Tuning a minibinder against a cyanobacterial PIN domain

The target is a PIN domain-containing protein from Cyanobacteriota, possibly just one domain of it. Its binding site spans a helical surface, a strand and the adjoining loop, mixing hydrophobic and charged side chains.

Target sequence: MTISPSRIFFDTNVYIIGFATPESDEFRCLQWAGLGMKQSSLIEVVISEILLEEILRVAKRLRNKDWSGEIIDRIWQDFQVCYVLLDENELEIIENLGNIPREDAGVYLTAKTGKAQCFVSANYKLVKAIVEKTGEFECLTPEAFVNKYI

Starting minibinder, 91 residues: RVLRMSSSSSRRILLFFRRRIRRLSKKAKKSGSGKLESVLEAAKRVLEAYENGSSDAKRLAEELAKIVKENFEDDELYVLAQAIKAFVLRA

Predicted complex (target, then binder):
Amino acid sequence: MTISPSRIFFDTNVYIIGFATPESDEFRCLQWAGLGMKQSSLIEVVISEILLEEILRVAKRLRNKDWSGEIIDRIWQDFQVCYVLLDENELEIIENLGNIPREDAGVYLTAKTGKAQCFVSANYKLVKAIVEKTGEFECLTPEAFVNKYI
Amino acid sequence: RVLRMSSSSSRRILLFFRRRIRRLSKKAKKSGSGKLESVLEAAKRVLEAYENGSSDAKRLAEELAKIVKENFEDDELYVLAQAIKAFVLRA
């Protein structure tokens, strides 16, 4: 009955919380999408330079460079990656429109440009903003995603 | 503007990598960083090896990513090196 998405975007916080806390719904979402499967999953995971740089920066701040490198290495190693090349001009336009919080424009544009079917984030305010203001794709928290699809 | 690493869109992704290398090279010249200039020349050689079908391309890509990871703190450079490695290894 419920058809699962086949192309998905995970916000930075999903990677950070998931790798920090294996019992989290964030980790369950990553496993569902192919973590540990060495690119054998049918799920495509949308990423970009901006997302990877943010993951690297946040993970280094929270722990260390080795941990941040581990997260990045696992993304490339395990997922079927859809790598999005973002246009700096288009990013600036999104940042200036005010529909999405400015600090989230890059991750939003990544999901949009990659044509993600579902946007997953622990940032409830961002999820709500995307649903209310764009309607372009399904947006769920990790808990909601687990409840609906896992 | 969507490039799948498993796709045959090699020409476009190579142009993207070269543009990023050029941008970082400008920063390296402004800062006077010979270390950064050297690793960016190594990145160019990886792309050239890939385009030429050289059997060395995969090894050079792995070496590039290792050198960047171990010796640099620049996040843009790190992400670029990892993306080049993934592309050459058929991510």
């Amino acid at each position: 009955m419920t058809i699962s998405p086949s192309r998905i975007f995970f916000d930075t916080n999903v990677y950070i919380i998931g790798f920090a806390t294996p019992e989290s719904d964030e980790f369950r979402c990553l496993q569902w999408a192919g973590l540990g499967m060495k690119q054998s999953s049918l799920i495509e995971v949308v990423i970009s330079e901006i997302l990877l740089e943010e993951i690297l920066r946040v993970a280094k701040r929270l722990r260390n460079k080795d941990w941040s490198g581990e997260i990045i290495d696992r993304i490339w190693q395990d997922f079927q990656v859809c790598y999005v090349l973002l246009d700096e001009n288009e990013l600036e336009i999104i940042e200036n429109l005010g529909n999405i919080p400015r600090e989230d424009a890059g991750v939003y544009l990544t999901a949009k440009t990659g044509k993600a079917q579902c946007f997953v984030s622990a940032n409830y305010k961002l999820v709500k903003a995307i649903v209310e203001k764009t309607g372009e794709f399904e947006c769920l928290t990790p808990e909601a995603f687990v409840n609906k699809y896992i | 503007r969507v490039l799948r690493m498993s796709s045959s869109s090699s020409r476009r992704i190579l142009l993207f990598f070269r543009r990023r290398i050029r941008r970082l090279s400008k920063k390296a010249k402004k800062s006077g960083s010979g270390k950064l200039e050297s690793v960016l020349e190594a990145a160019k050689r990886v792309l050239e090896a890939y385009e030429n079908g050289s059997s060395d391309a995969k090894r050079l890509a792995e070496e590039l990513a290792k050198i960047v990871k171990e010796n640099f703190e620049d996040d843009e450079l790190y992400v670029l090196a990892q993306a080049i490695k993934a592309f050459v290894l058929r991510a």

All structures and binding effects here are computed rather than measured. Each variant is built from and compared with the working design, the best so far.

Problem: What does V2T/D75G do in the binder's N-terminal loop and helix 4?

Solution: It is predicted to weaken binding greatly. Binder Val2 only grazes the target, while Asp75 rests against target Leu56 and forms a salt bridge with Lys60. The variant cannot be placed reliably. Losing Asp75 is the likelier cause, though the pair cannot establish that.

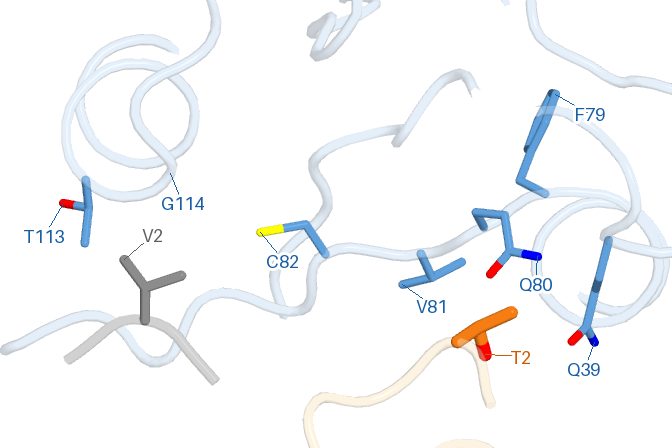
V2T overlaid on the earlier pose near target Cys82 and Thr113, with the old side chain gray, the new one orange and target residues blue. Dashes in these pictures mark polar contacts in a single prediction; some don't hold up in repeat predictions, and the text doesn't count them.

Problem: What about R19K in helix 1?

Solution: The modelled interaction gets stronger, and R19K joins the working design. Neither side chain touches the target steadily, so contacts do not explain the gain.

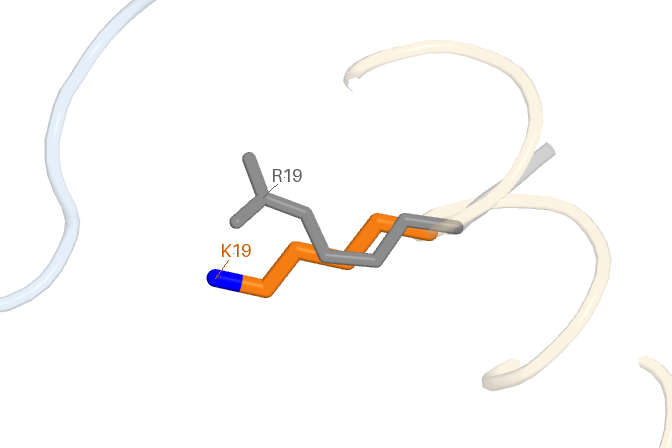
R19K, with no target residue close enough to draw.

Problem: How does R23S, a turn further along, fare?

Solution: It is predicted to be deleterious. Binder Arg23 pairs with target Glu88, and short, uncharged serine gives up that salt bridge, which probably accounts for the loss.

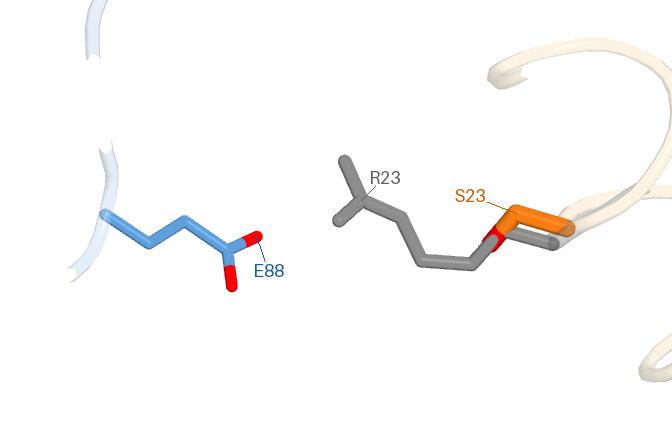
R23S beside target Glu88.

Problem: What happens with D75Q alone?

Solution: It is predicted to destabilize the complex severely, leaving no dependable binding arrangement. Glutamine is polar but longer and neutral, suggesting that aspartate's charge or fit beside target Lys60 matters.

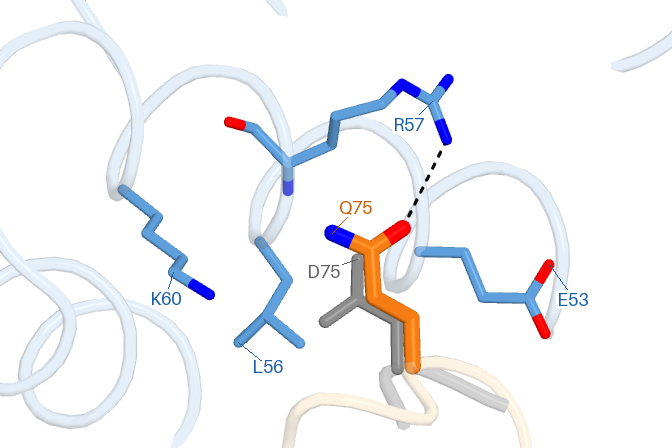
D75Q among target Glu53, Leu56, Arg57 and Lys60.

Problem: What does A83G do in helix 4?

Solution: The modelled interaction gets much weaker. The methyl group of binder Ala83 sits against target Tyr83, and glycine loses that contact. Its flexibility may also loosen the helix.

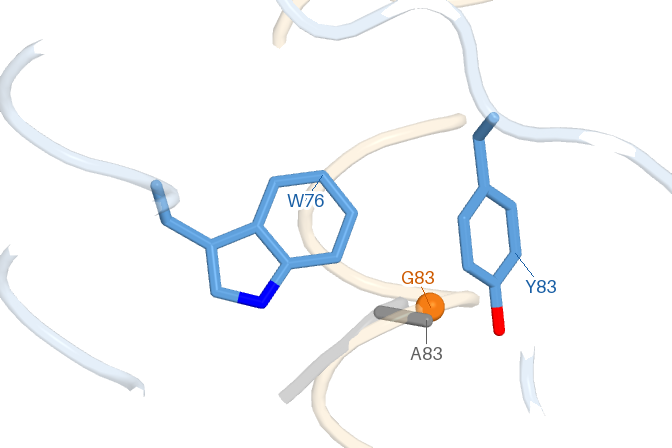
A83G near target Trp76 and Tyr83.

Problem: How does R20K/S54D compare?

Solution: The pair is predicted to weaken binding. Binder Arg20, in helix 1, bridges to target Glu49 and Glu88, whereas lysine reaches only Glu49. Binder loop position 54 makes no lasting contact either way, but its substitution may share the blame.

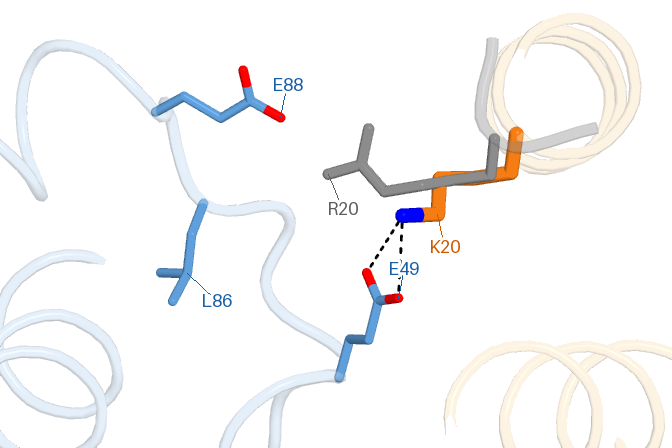
R20K near target Glu49, Leu86 and Glu88.

Problem: What comes of L3I/R4N/R23Y/R90K?

Solution: The set is predicted to be deleterious. Binder position 3 stays at the fringe, but Arg4 and Arg23 lose their salt bridges to target Glu44 and Glu88, and Arg90 its hydrogen bond to the backbone of target Trp76. These effects cannot be separated.

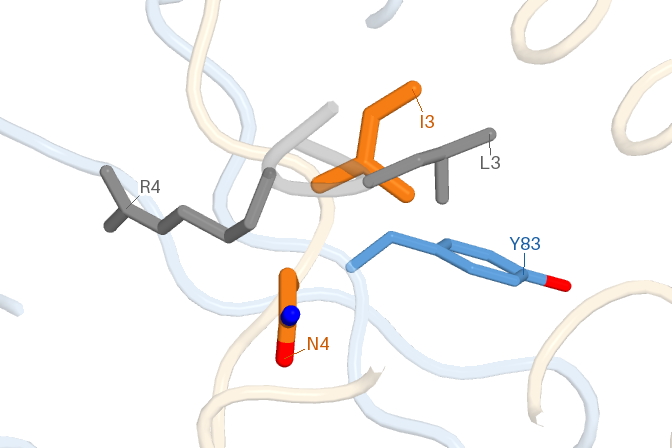
R4N and L3I near target Tyr83, with the old binder overlaid on the new pose.

Problem: And R4N/F16Y?

Solution: This pair is predicted to strengthen binding and is carried forward. Binder Asn4 gives up the bridge to target Glu44 but removes a positive charge near target Arg7. Binder Tyr16 still lies against target Leu85 and adds a hydrogen bond to Glu49. Binder Leu3 and Met5 also gain strand-like backbone hydrogen bonds to target Leu85 and Tyr83. Either substitution could be responsible.

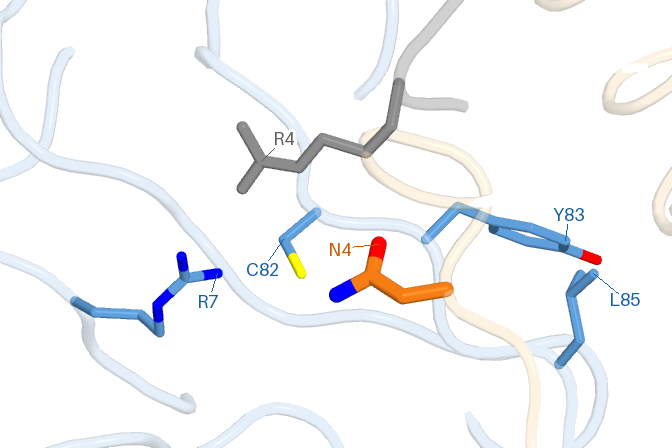
R4N near target Arg7, Cys82, Tyr83 and Leu85, with the old binder overlaid on the new pose.

Problem: What is the effect of R1Q/V2G/M5F/R20K?

Solution: It is predicted to stabilize the complex, and all four enter the working design. Binder Gln1 gains a backbone hydrogen bond with target Asp87, while Gly2 loosens contact with target Thr113. Binder Phe5 keeps the backbone pairing and covers target Tyr83 and Leu85, where methionine covered Trp76 and Tyr83. Binder Lys20 preserves the bridge to target Glu49. Credit belongs to the group.

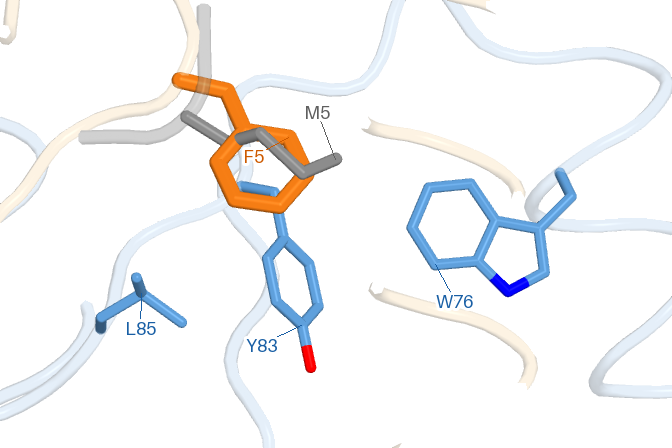
M5F among target Trp76, Tyr83 and Leu85.

Problem: How does Q1K/L3W/Y16I/D75W fare?

Solution: The modelled interaction gets far weaker, with no trustworthy placement of the binder. All four original residues contact the target. Replacing Asp75 is a natural suspect after D75Q, but it is not isolated here.

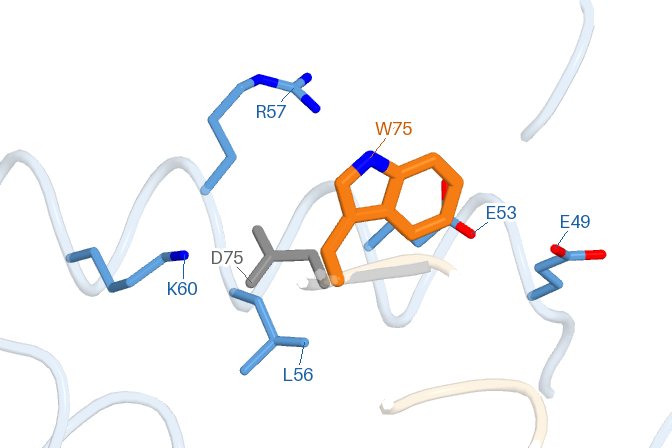
D75W overlaid on the earlier pose near target Glu53, Leu56 and Lys60.

Problem: What does S7R do in the N-terminal loop?

Solution: It is predicted to weaken binding. Serine has no steady partner, and arginine merely brushes target Glu44. Binder Asn4 and Tyr78 lose their packing against target Val84 and Ile72, perhaps outweighing a new backbone hydrogen bond to target Lys65.

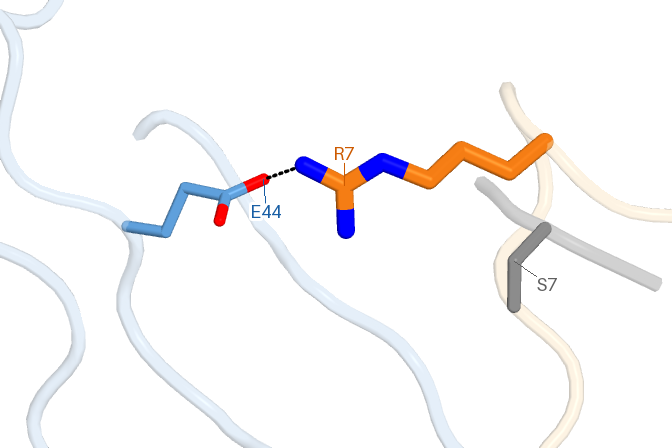
S7R beside target Glu44.

Problem: What about S8H next door?

Solution: It is predicted to destabilize the complex. Neither residue holds onto the target, but binder Leu3 and Phe5 lose their backbone pairing, suggesting an indirect effect on the loop's shape.

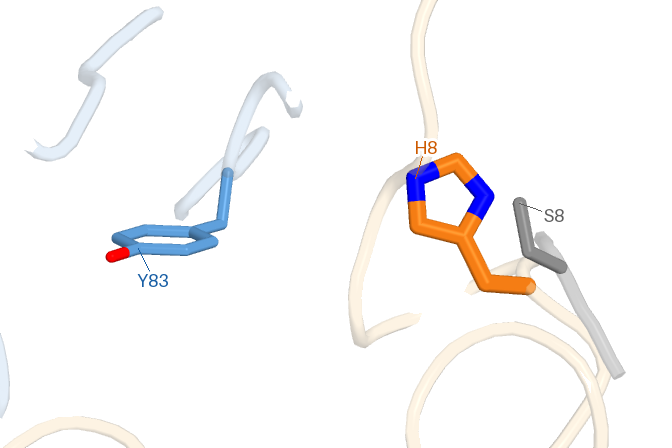
S8H near target Tyr83, with the old binder overlaid on the new pose.

Problem: What follows from L3E?

Solution: It is predicted to be strongly deleterious. Glutamate keeps leucine's backbone bond and packing with target Leu85, yet binder Phe5 and Ile13 both lose their packing there. A charge probably disrupts this hydrophobic cluster.

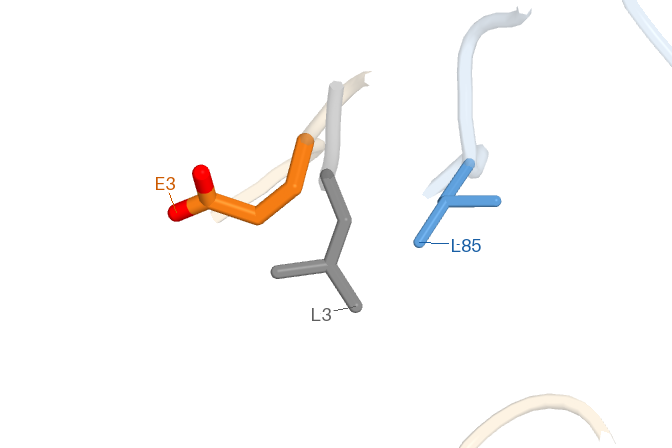
L3E beside target Leu85.

Problem: How does A86K in helix 4 compare?

Solution: It is predicted to be roughly neutral, so the working design keeps alanine. Both residues lie against target Trp76, lysine presumably using the hydrocarbon part of its side chain.

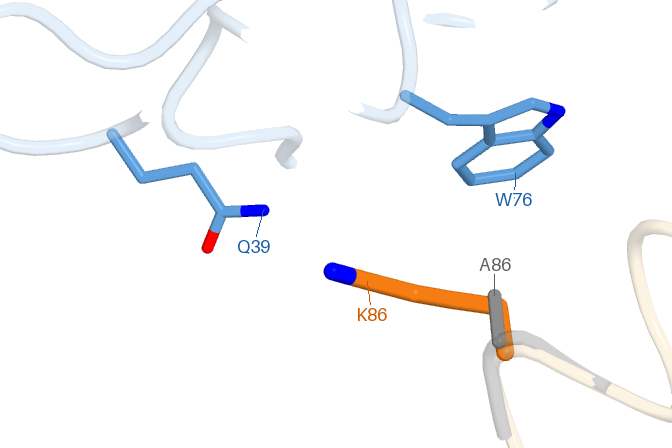
A86K near target Gln39 and Trp76.

Problem: What does F5V/A83S do?

Solution: The modelled interaction gets much weaker. The binder shifts, Val5 loses phenylalanine's hold on target Tyr83 and Leu85, and binder Leu3 lets go of Leu85 too. Binder Ser83 meets target Trp76 instead of Tyr83. Both substitutions may erode the same hydrophobic patch.

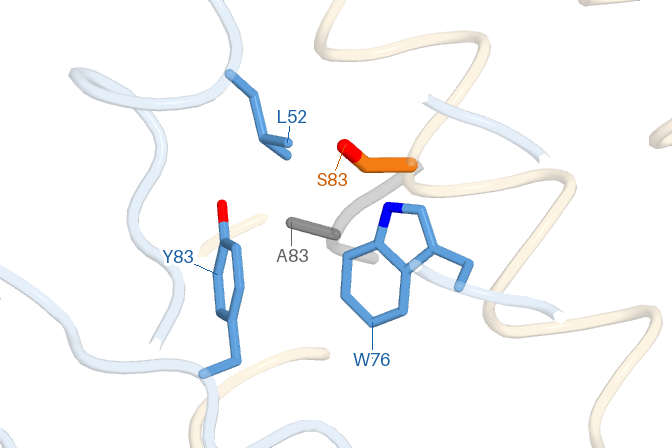
A83S among target Leu52, Trp76 and Tyr83.

Problem: What happens with L3W/Y78V?

Solution: It is predicted to weaken binding sharply. In a shifted pose, binder Trp3 leaves target Leu85 for Trp76 and Val81, and the loop's backbone pairing disappears. Binder Val78 keeps target Leu56 but loses Ile72. Added bulk at one position, lost reach at the other, or both could be the cause.

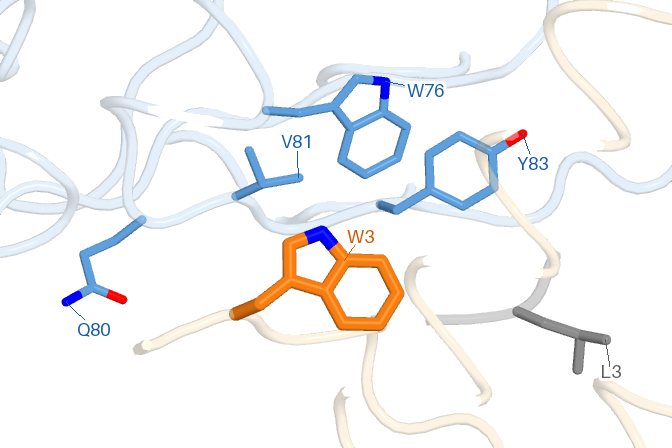
L3W near target Trp76, Gln80, Val81 and Tyr83, with the old binder overlaid on the new pose.

Problem: What does F72V do in the loop before helix 4?

Solution: It is predicted to be beneficial and is kept. Both residues only skim target Lys65. Binder Glu76, however, moves away from like-charged target Glu49 and settles against Glu53, itself acidic, while binder Gln82 gains contact with target Trp76. The benefit may come from subtly reseating helix 4.

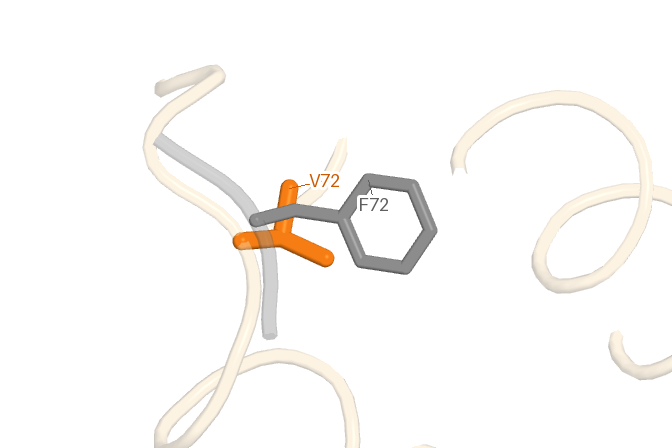
F72V, with no target residue close enough to draw.

That variant is the best overall. It carries R1Q/V2G/R4N/M5F/F16Y/R19K/R20K/F72V, has a confidently modelled interface, and is predicted to bind far more strongly than the start.

Final sequence: QGLNFSSSSSRRILLYFRKKIRRLSKKAKKSGSGKLESVLEAAKRVLEAYENGSSDAKRLAEELAKIVKENVEDDELYVLAQAIKAFVLRA

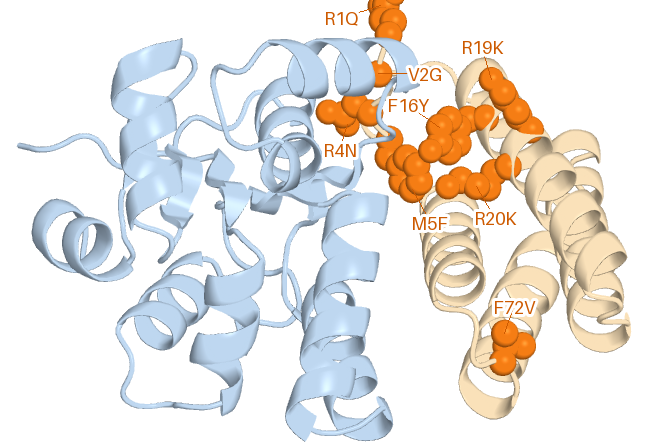
The final complex, with the target pale blue, the binder pale orange and side chains that differ from the start as orange spheres.

The predictions favor a binder whose N-terminal backbone pairs with target Tyr83 and Leu85, with hydrophobic Leu3, Phe5, Ile13 and Tyr16 gathered around that leucine. In helix 1, they favor a hydrogen bond donor at 16 and a positive charge at 20 facing target Glu49, with arginine retained at 23.

In helix 4, they favor Asp75 opposite target Lys60, Tyr78 and Val79 against the target's helical leucines, and a small, nonpolar Ala83 against target Tyr83. Binder position 86 accepts alanine or lysine. Binder Lys69 and Glu73 add salt bridges to target Asp73 and Lys65, although no variant tests them.

On the binder, the predictions argue against replacing Asp75, putting glutamate at 3 or trimming Ala83 to glycine. They also disfavor the larger residues tried at Ser7 and Ser8, which appear to matter even without steady contact with the target.